# A nanobody against a Bacillales acyl-CoA thioester hydrolase

A tryptophan, with its broad indole ring, stood in a loop at the site examined here, among prolines, valines and positively charged side chains. The target was an acyl-CoA thioester hydrolase from Bacillales, and the binder was a 120-residue nanobody. All structures and binding outcomes below came from computation, and none was measured.

Target sequence: MLTQASWFTHPLRVRYQETDQMGVVFHGNYVTWFEIGRTEWIRNAGYSYKEIEANGLLLPVVDLECRYILPARYDDMVIVCTRIGACTPVRVTFESQVRRVGKEEFEAGVFAGSDQLPGELLVEGGTKHVWVNASWQPARLNKVMPELFNLLLTK

Starting nanobody: DVQLVESGGGLVQPGGSLRLSCAASGDTFGNYIFGWYRQAPGKQRELVATIYTDDDTYYADSVKGRFTISRDNAKNTVYLQMNSLRPEDTAVYYCNAEYFAGGRLIDEYWGQGTLVTVSS

Predicted starting complex, target first:
Amino acid sequence: MLTQASWFTHPLRVRYQETDQMGVVFHGNYVTWFEIGRTEWIRNAGYSYKEIEANGLLLPVVDLECRYILPARYDDMVIVCTRIGACTPVRVTFESQVRRVGKEEFEAGVFAGSDQLPGELLVEGGTKHVWVNASWQPARLNKVMPELFNLLLTK
Amino acid sequence: DVQLVESGGGLVQPGGSLRLSCAASGDTFGNYIFGWYRQAPGKQRELVATIYTDDDTYYADSVKGRFTISRDNAKNTVYLQMNSLRPEDTAVYYCNAEYFAGGRLIDEYWGQGTLVTVSS
């Protein structure tokens, strides 16, 4: 399928502990939010990392991109947006955005299948991953968990 | 440093065949996973085929049965045999090489690309 994948969104209220002395979200916390988005994306697809790991697979991050456009602030209503990018038997890429939204969009909750995203873009980026086995050697997802691999190709 | 140089692209009629070559320079050819990718105008780059260090292969569904990836370790060259070409196969084809150690991507290299046009 050559069409671009749909966005999955996860609402998140900015907590006090996530902000720093400058009164904005500490730049490192967006990486944690990207991880929340990927975790919830996979769960929405019908899997969990615990289940994947029980099948002998790990999915370390090997590259991170994070572009800071506007800051999030304490008590902001944001959505963490995640979609799958490039996918091969040994690699997967996720695209990520963090957007500030209003009450209506925030209260709509988790959403999958969107081709447009509401709100104000704060941060964009993504992560690149490699499938590895317990010995940290590259694993071929299409051989170990073929149904998951086919699902990643279609999303 | 590894350099990848693709060749063999060109204009071919539908139903025709082409053989792409990717010459790799460097001292560790046999330790790399090689792939062919393609990018049509206005589209994202997509994986076409992969050959692993154990010579097992993977093909995208769109080319399975028509394309064959192979390599010649003595010549440090990776090939893509493309048969039964269709206009939809028109794209710039890129060679990619990846080296993994300790569960980490250590090296990744891309060639400059070679244009394949399938048109009457």

Residues are numbered sequentially along each chain, without an antibody numbering scheme. Each round mutated the template, meaning the best design so far. The first template was the starting nanobody, which the model could not place reliably on the target.

## Round 1: Y52F

Y52F, in CDR2, was predicted to improve binding greatly. The nanobody now took up a well-defined position, with F52 resting against the target's P89 and R140. An aromatic ring suits both a proline ring and the hydrocarbon stretch of an arginine. The mutation removed only a hydroxyl, which may have been hard to accommodate there. This design became the template.

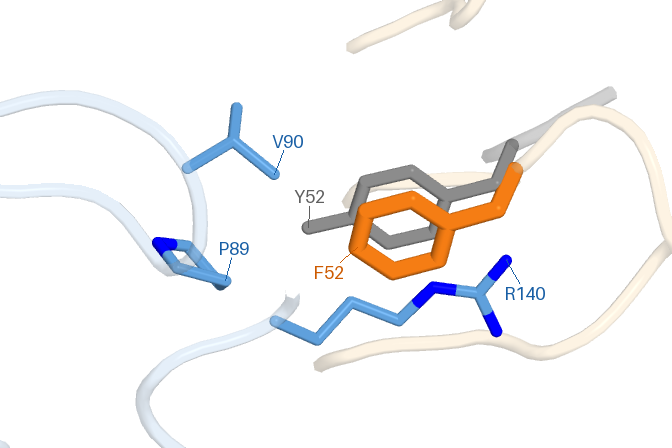
Y52F beside target P89, V90 and R140, with the old side chain in gray, the new one in orange and target residues in blue. The close-ups each come from a single predicted structure, whose polar contacts are dashed; only those that persist from model to model count as bonds in the text.

## Round 2: F100I

With F100I, in CDR3, the design ranked higher. Isoleucine touched the same nonpolar target residues as phenylalanine: V90, V130 and P138. Its compact, branched shape probably fitted them better, and the gain came despite the loss of a backbone hydrogen bond between binder G103 and target W136. I100 joined F52 in the template.

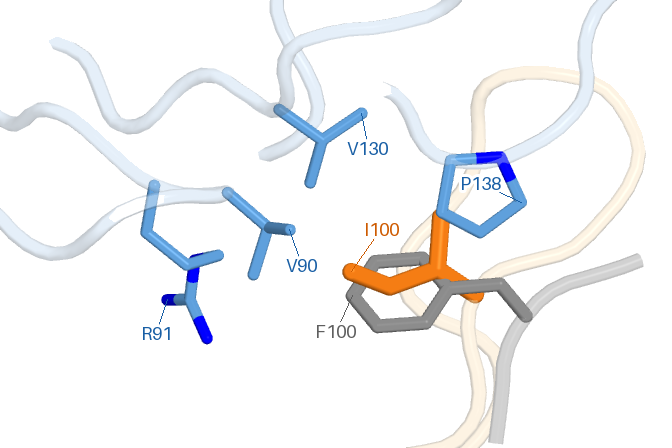
F100I with target V90, R91, V130 and P138.

## Round 3: E108D

E108D, also in CDR3, left predicted binding about the same. Glutamate had formed a salt bridge with the target's R91, and aspartate, shorter by a methylene group, still reached it. Either acid apparently served, and the template kept E108.

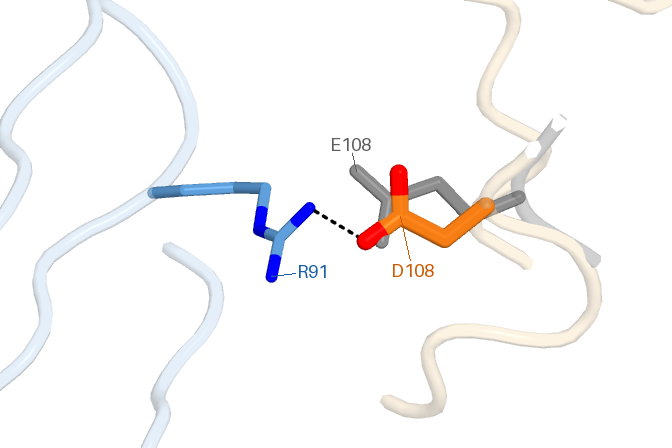
E108D next to target R91.

## Round 4: I33V

After I33V, in CDR1, the modelled interaction got weaker. Isoleucine had only grazed the target's V90, and the shorter valine made no lasting contact with the target. So marginal a contact hardly explained the decline, and I33 stayed.

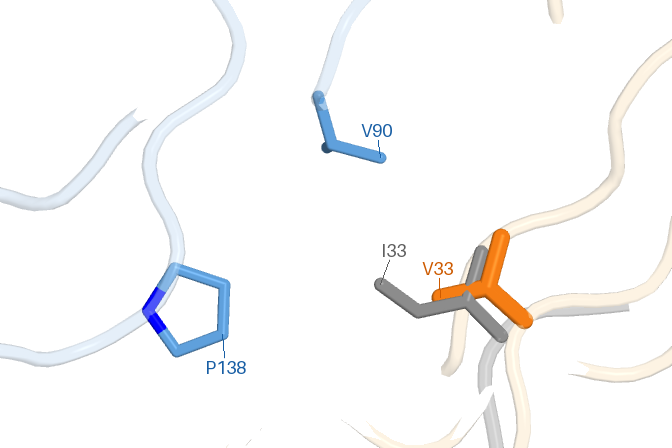
I33V near target V90 and P138.

## Round 5: I33T and F52V

Together, I33T and F52V ranked far lower, and the nanobody lost its defined position. Threonine put a hydroxyl near the target's V90, while valine removed the ring that had lain against target P89 and R140. Losing the ring was a plausible cause, but the effects could not be separated. Neither mutation was kept.

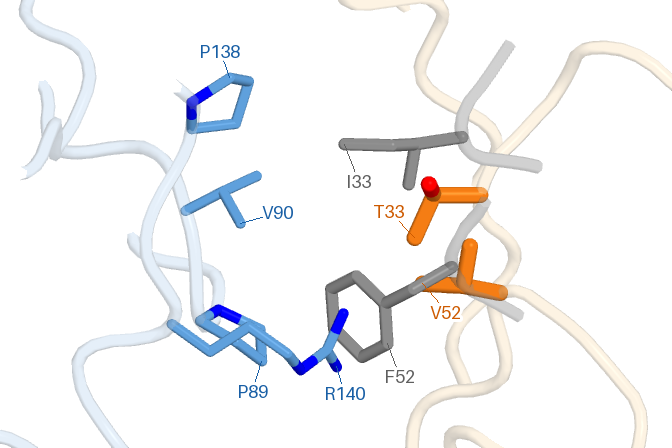
I33T and F52V with target P89, V90, P138 and R140.

## Round 6: I100M

I100M was predicted to impair binding. Methionine met target V90, V130 and P138 just as isoleucine had, and the backbone hydrogen bond from binder G103 to target W136 returned. The contacts alone did not account for the result, although a flexible, unbranched chain may have fitted less snugly. I100 remained.

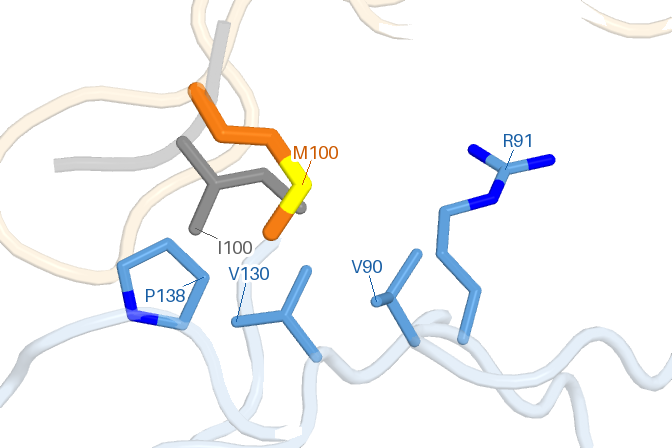
I100M among target V90, R91, V130 and P138.

## Round 7: G103Y

The CDR3 mutation G103Y proved far inferior by the score. Glycine had lain lightly against target P60, V62, V130, V132 and W136, whereas tyrosine pressed on just P60 and W136. Elsewhere, binder Y58 gained a contact with target N142, and binder L47 lost its contact with target T88. Such distant changes suggested that the new side chain had shifted the whole nanobody. The template retained glycine.

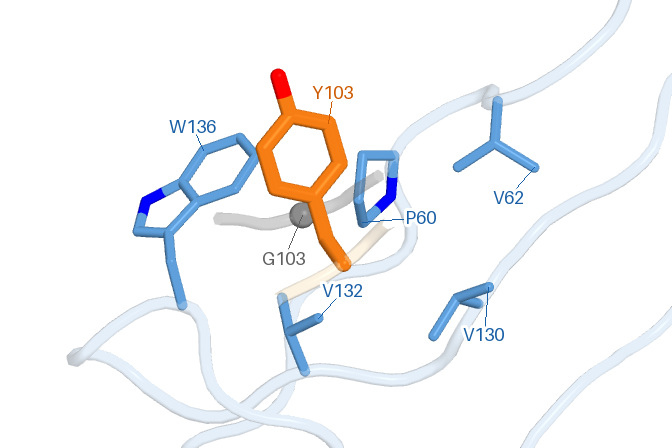
G103Y with target P60, V62, V130, V132 and W136.

## Round 8: D56W

D56W, in CDR2, made the modelled interaction much weaker. Aspartate had formed salt bridges with the target's R140 and K143. Tryptophan lay against both and against N142, and binder F52 picked up target V90, but a neutral ring could not pair with positive charges. Charge complementarity seemed to matter more here than added surface, and D56 was kept.

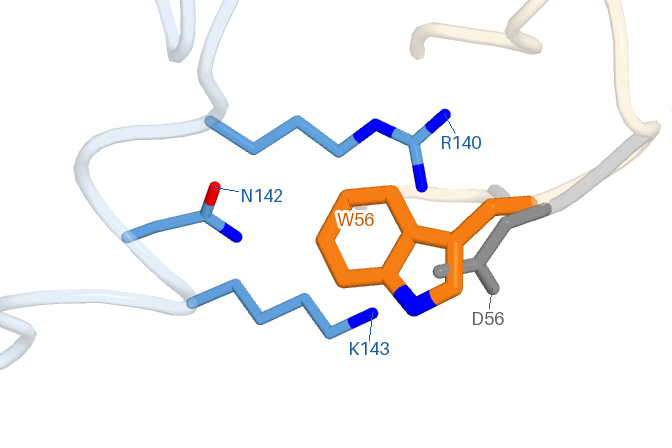
D56W facing target R140, N142 and K143.

## Round 9: F52E

F52E was predicted to impair binding severely, and no reliable arrangement of the complex emerged. An acid might in principle have paired with the target's R140, but it could not reproduce the ring's flat, nonpolar contact with that residue and P89. The template kept F52.

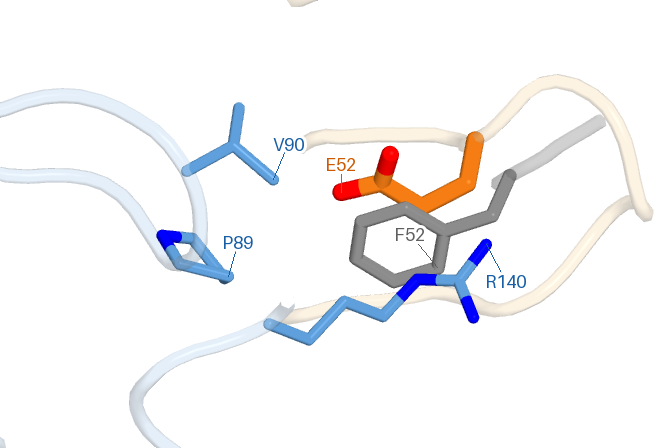
F52E beside target P89, V90 and R140.

## Round 10: G103V

With G103V, the design ranked far lower. Valine contacted only W136 of the target residues that glycine had skimmed, and binder Y58 again met target N142. Even a modest side chain was costly, perhaps because the loop needed glycine's close approach or its backbone freedom. The mutation was dropped.

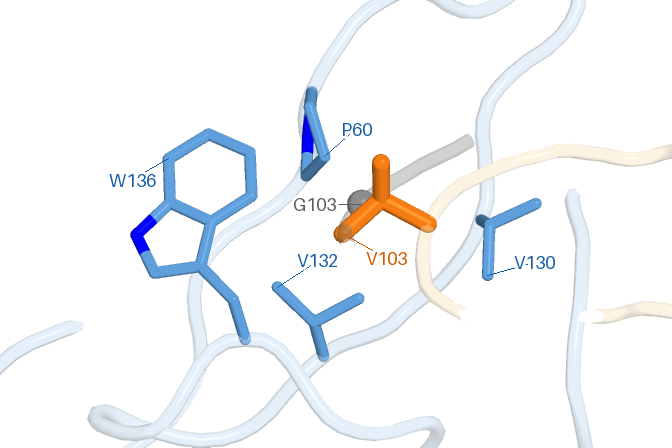
G103V near target P60, V130, V132 and W136.

## Round 11: G103W

G103W was inferior by the score, though less so than tyrosine or valine. The indole lay against target P60, V62 and W136. Binder E98 also gained packing on target R91, and binder E108 a salt bridge with target K128. These additions may have partly offset the loss of glycine, since the penalty did not simply grow with size. G103 stayed.

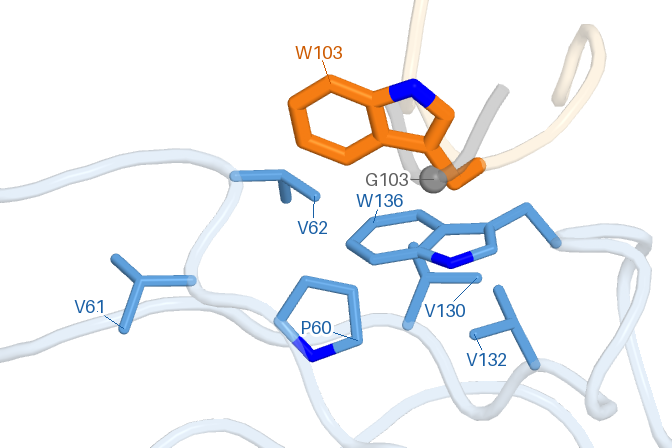
G103W with target P60, V61, V62, V130, V132 and W136.

## Round 12: F52I and L105V

Combining F52I with L105V, in CDR3, weakened the modelled interaction greatly and left the nanobody's placement uncertain. The first mutation removed the ring from target P89 and R140, and the second shortened a leucine that had touched target V62 and R91. Both replacements were hydrophobic, so nonpolar character alone was evidently insufficient at one position or both. The template was unchanged.

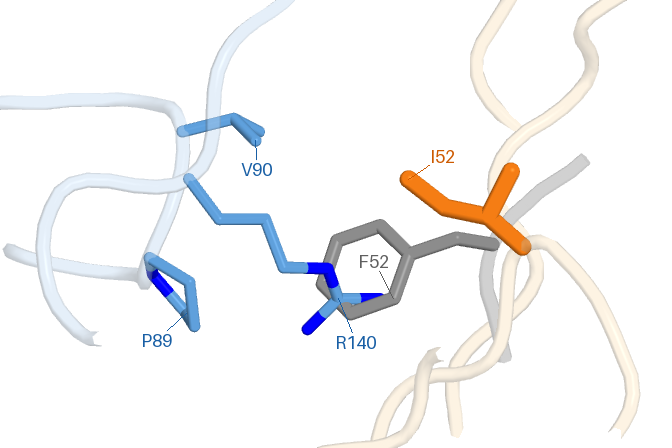
F52I beside target P89, V90 and R140.

## Round 13: I33N and E108D

The pair I33N and E108D was predicted to improve binding. Asparagine brushed the target's V90 as isoleucine had, aspartate preserved the salt bridge with target R91, and binder E98 gained packing against that arginine. E108D alone had been neutral in round 3, which pointed to I33N or to the combination, but I33N was not tried alone. Its faint contact offered no clear explanation. Both mutations entered the template, alongside F52 and I100.

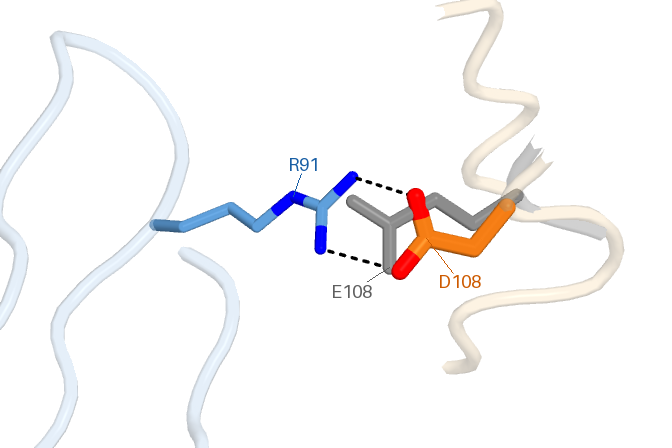
E108D next to target R91.

## Round 14: F52E

Made on the new template, F52E ranked far lower. As in round 9, replacing the ring on target P89 and R140 with a carboxylate left the nanobody without a settled position. N33 and D108 did not compensate, and F52 was retained.

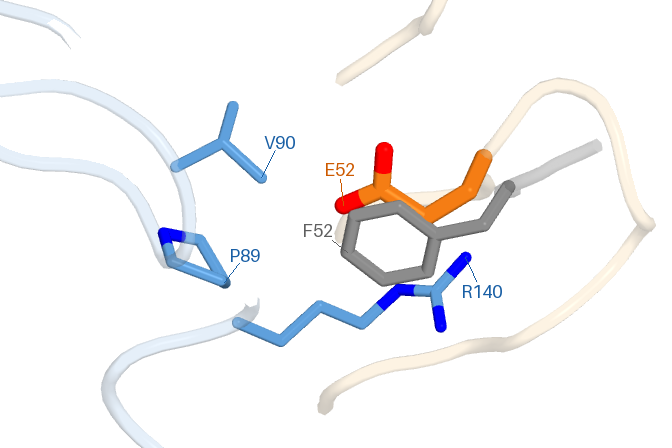
F52E with target P89, V90 and R140.

## Round 15: I100V and G102S

With I100V and G102S, both in CDR3, the modelled interaction got weaker. Valine kept the contact with target P138 but lost V90 and V130. Serine grazed target Q137, where glycine had grazed W136. Binder L105 also left target R91, while binder E46 met target L2. Valine may have been too short to span the nonpolar patch, though serine could have contributed to the decline. Neither was carried forward.

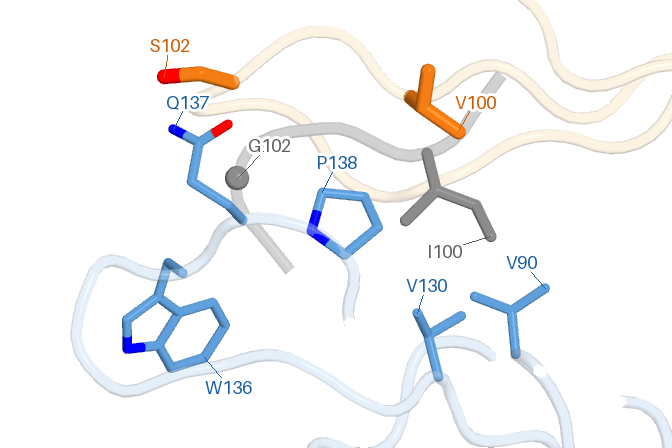
I100V and G102S with target V90, V130, W136, Q137 and P138.

## Round 16: F52I and G103Y

F52I together with G103Y was far inferior by the score, and the model could not position the nanobody reliably. The pair removed the ring from target P89 and R140 and added bulk near target P60 and W136. G103Y alone had been very costly on the earlier template, so this round said little about isoleucine at position 52. Both were discarded.

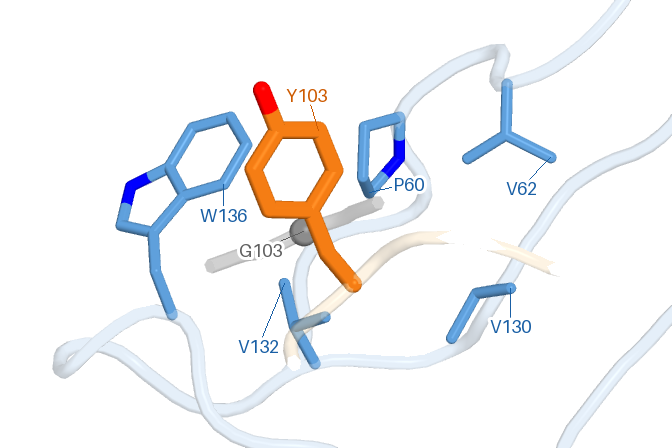
G103Y with target P60, V62, V130, V132 and W136.

## Round 17: I100F

The reversion I100F was predicted to impair binding, in agreement with round 2. Phenylalanine contacted target V90, V130 and P138, reached R91 as well, and restored the backbone hydrogen bond between binder G103 and target W136. However, binder L105 lost its contact with target V62, suggesting that the ring disturbed neighbouring packing. That hydrogen bond accompanied both phenylalanine and methionine, making it a poor guide to ranking. I100 stayed.

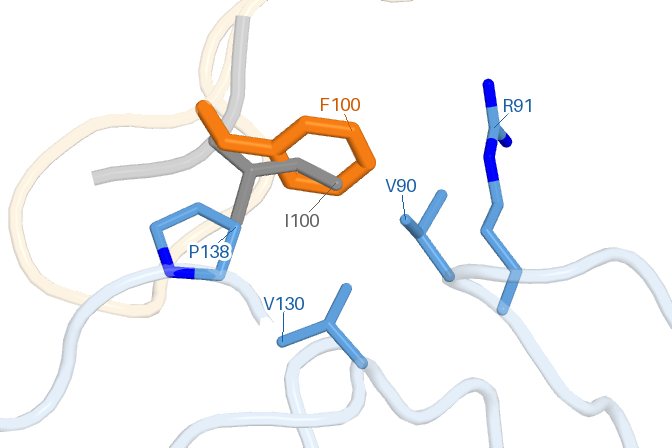
I100F among target V90, R91, V130 and P138.

## Round 18: E98H

E98H, in CDR3, ranked lower. Glutamate had both lain along the target's R91 and formed a salt bridge with it, whereas the largely neutral histidine kept only the packing. Binder N96 gained a hydrogen bond to R91, and binder L105 lost contact with it. The new hydrogen bond apparently could not make up for those losses, and E98 was kept.

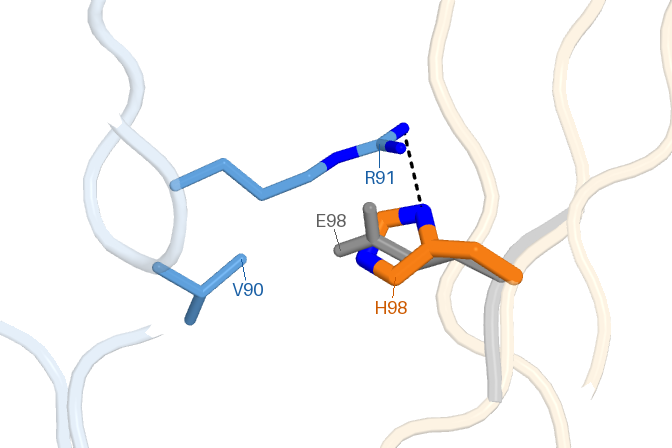
E98H beside target V90 and R91.

## The resulting design

The best design overall was the template from round 13, carrying I33N, Y52F, F100I and E108D. It ranked far higher than the starting nanobody, and its interface was modelled with confidence.

Final nanobody: DVQLVESGGGLVQPGGSLRLSCAASGDTFGNYNFGWYRQAPGKQRELVATIFTDDDTYYADSVKGRFTISRDNAKNTVYLQMNSLRPEDTAVYYCNAEYIAGGRLIDDYWGQGTLVTVSS

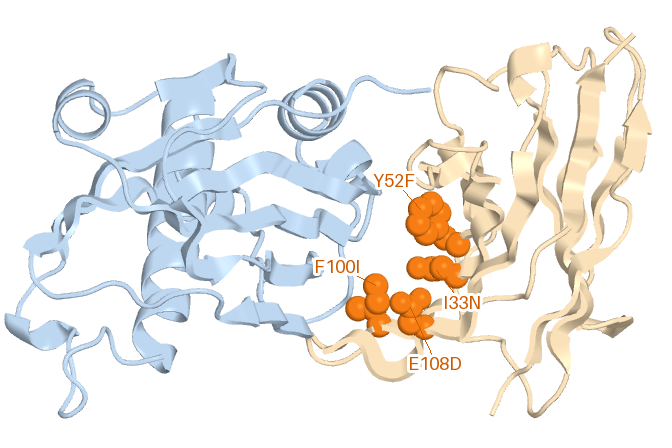
The final complex, with the target in pale blue, the binder in pale orange and the side chains that differ from the start as orange spheres.

## What the predictions favored at this target

In CDR2, the predictions favored phenylalanine at position 52, against target P89 and R140. Every design with another residue there lacked a reliable position, although valine and isoleucine were tried only with other mutations. Nearby, binder D54 paired with target R140, and binder D56 with R140 and K143. Binder Y58 lay on target P89 and F149, and framework L47 on target T88, but D54, Y58 and L47 were never varied.

In CDR3, the models preferred isoleucine at position 100, over phenylalanine or methionine, for the patch formed by target V90, V130 and P138. Position 103, close to target W136, was best left as glycine. Binder L105 contacted target V62 and R91, and that arginine paired with acids at binder positions 98 and 108, the latter accepting either glutamate or aspartate. In CDR1, N33 was favored in combination with D108, for reasons the contacts left unclear.

The changes to avoid, by these predictions, were replacing the ring at 52, adding a side chain at 103, and trading the acid at 56 or 98 for an aromatic residue. Close nonpolar fit and matched charges were favored over extra bulk or extra contacts.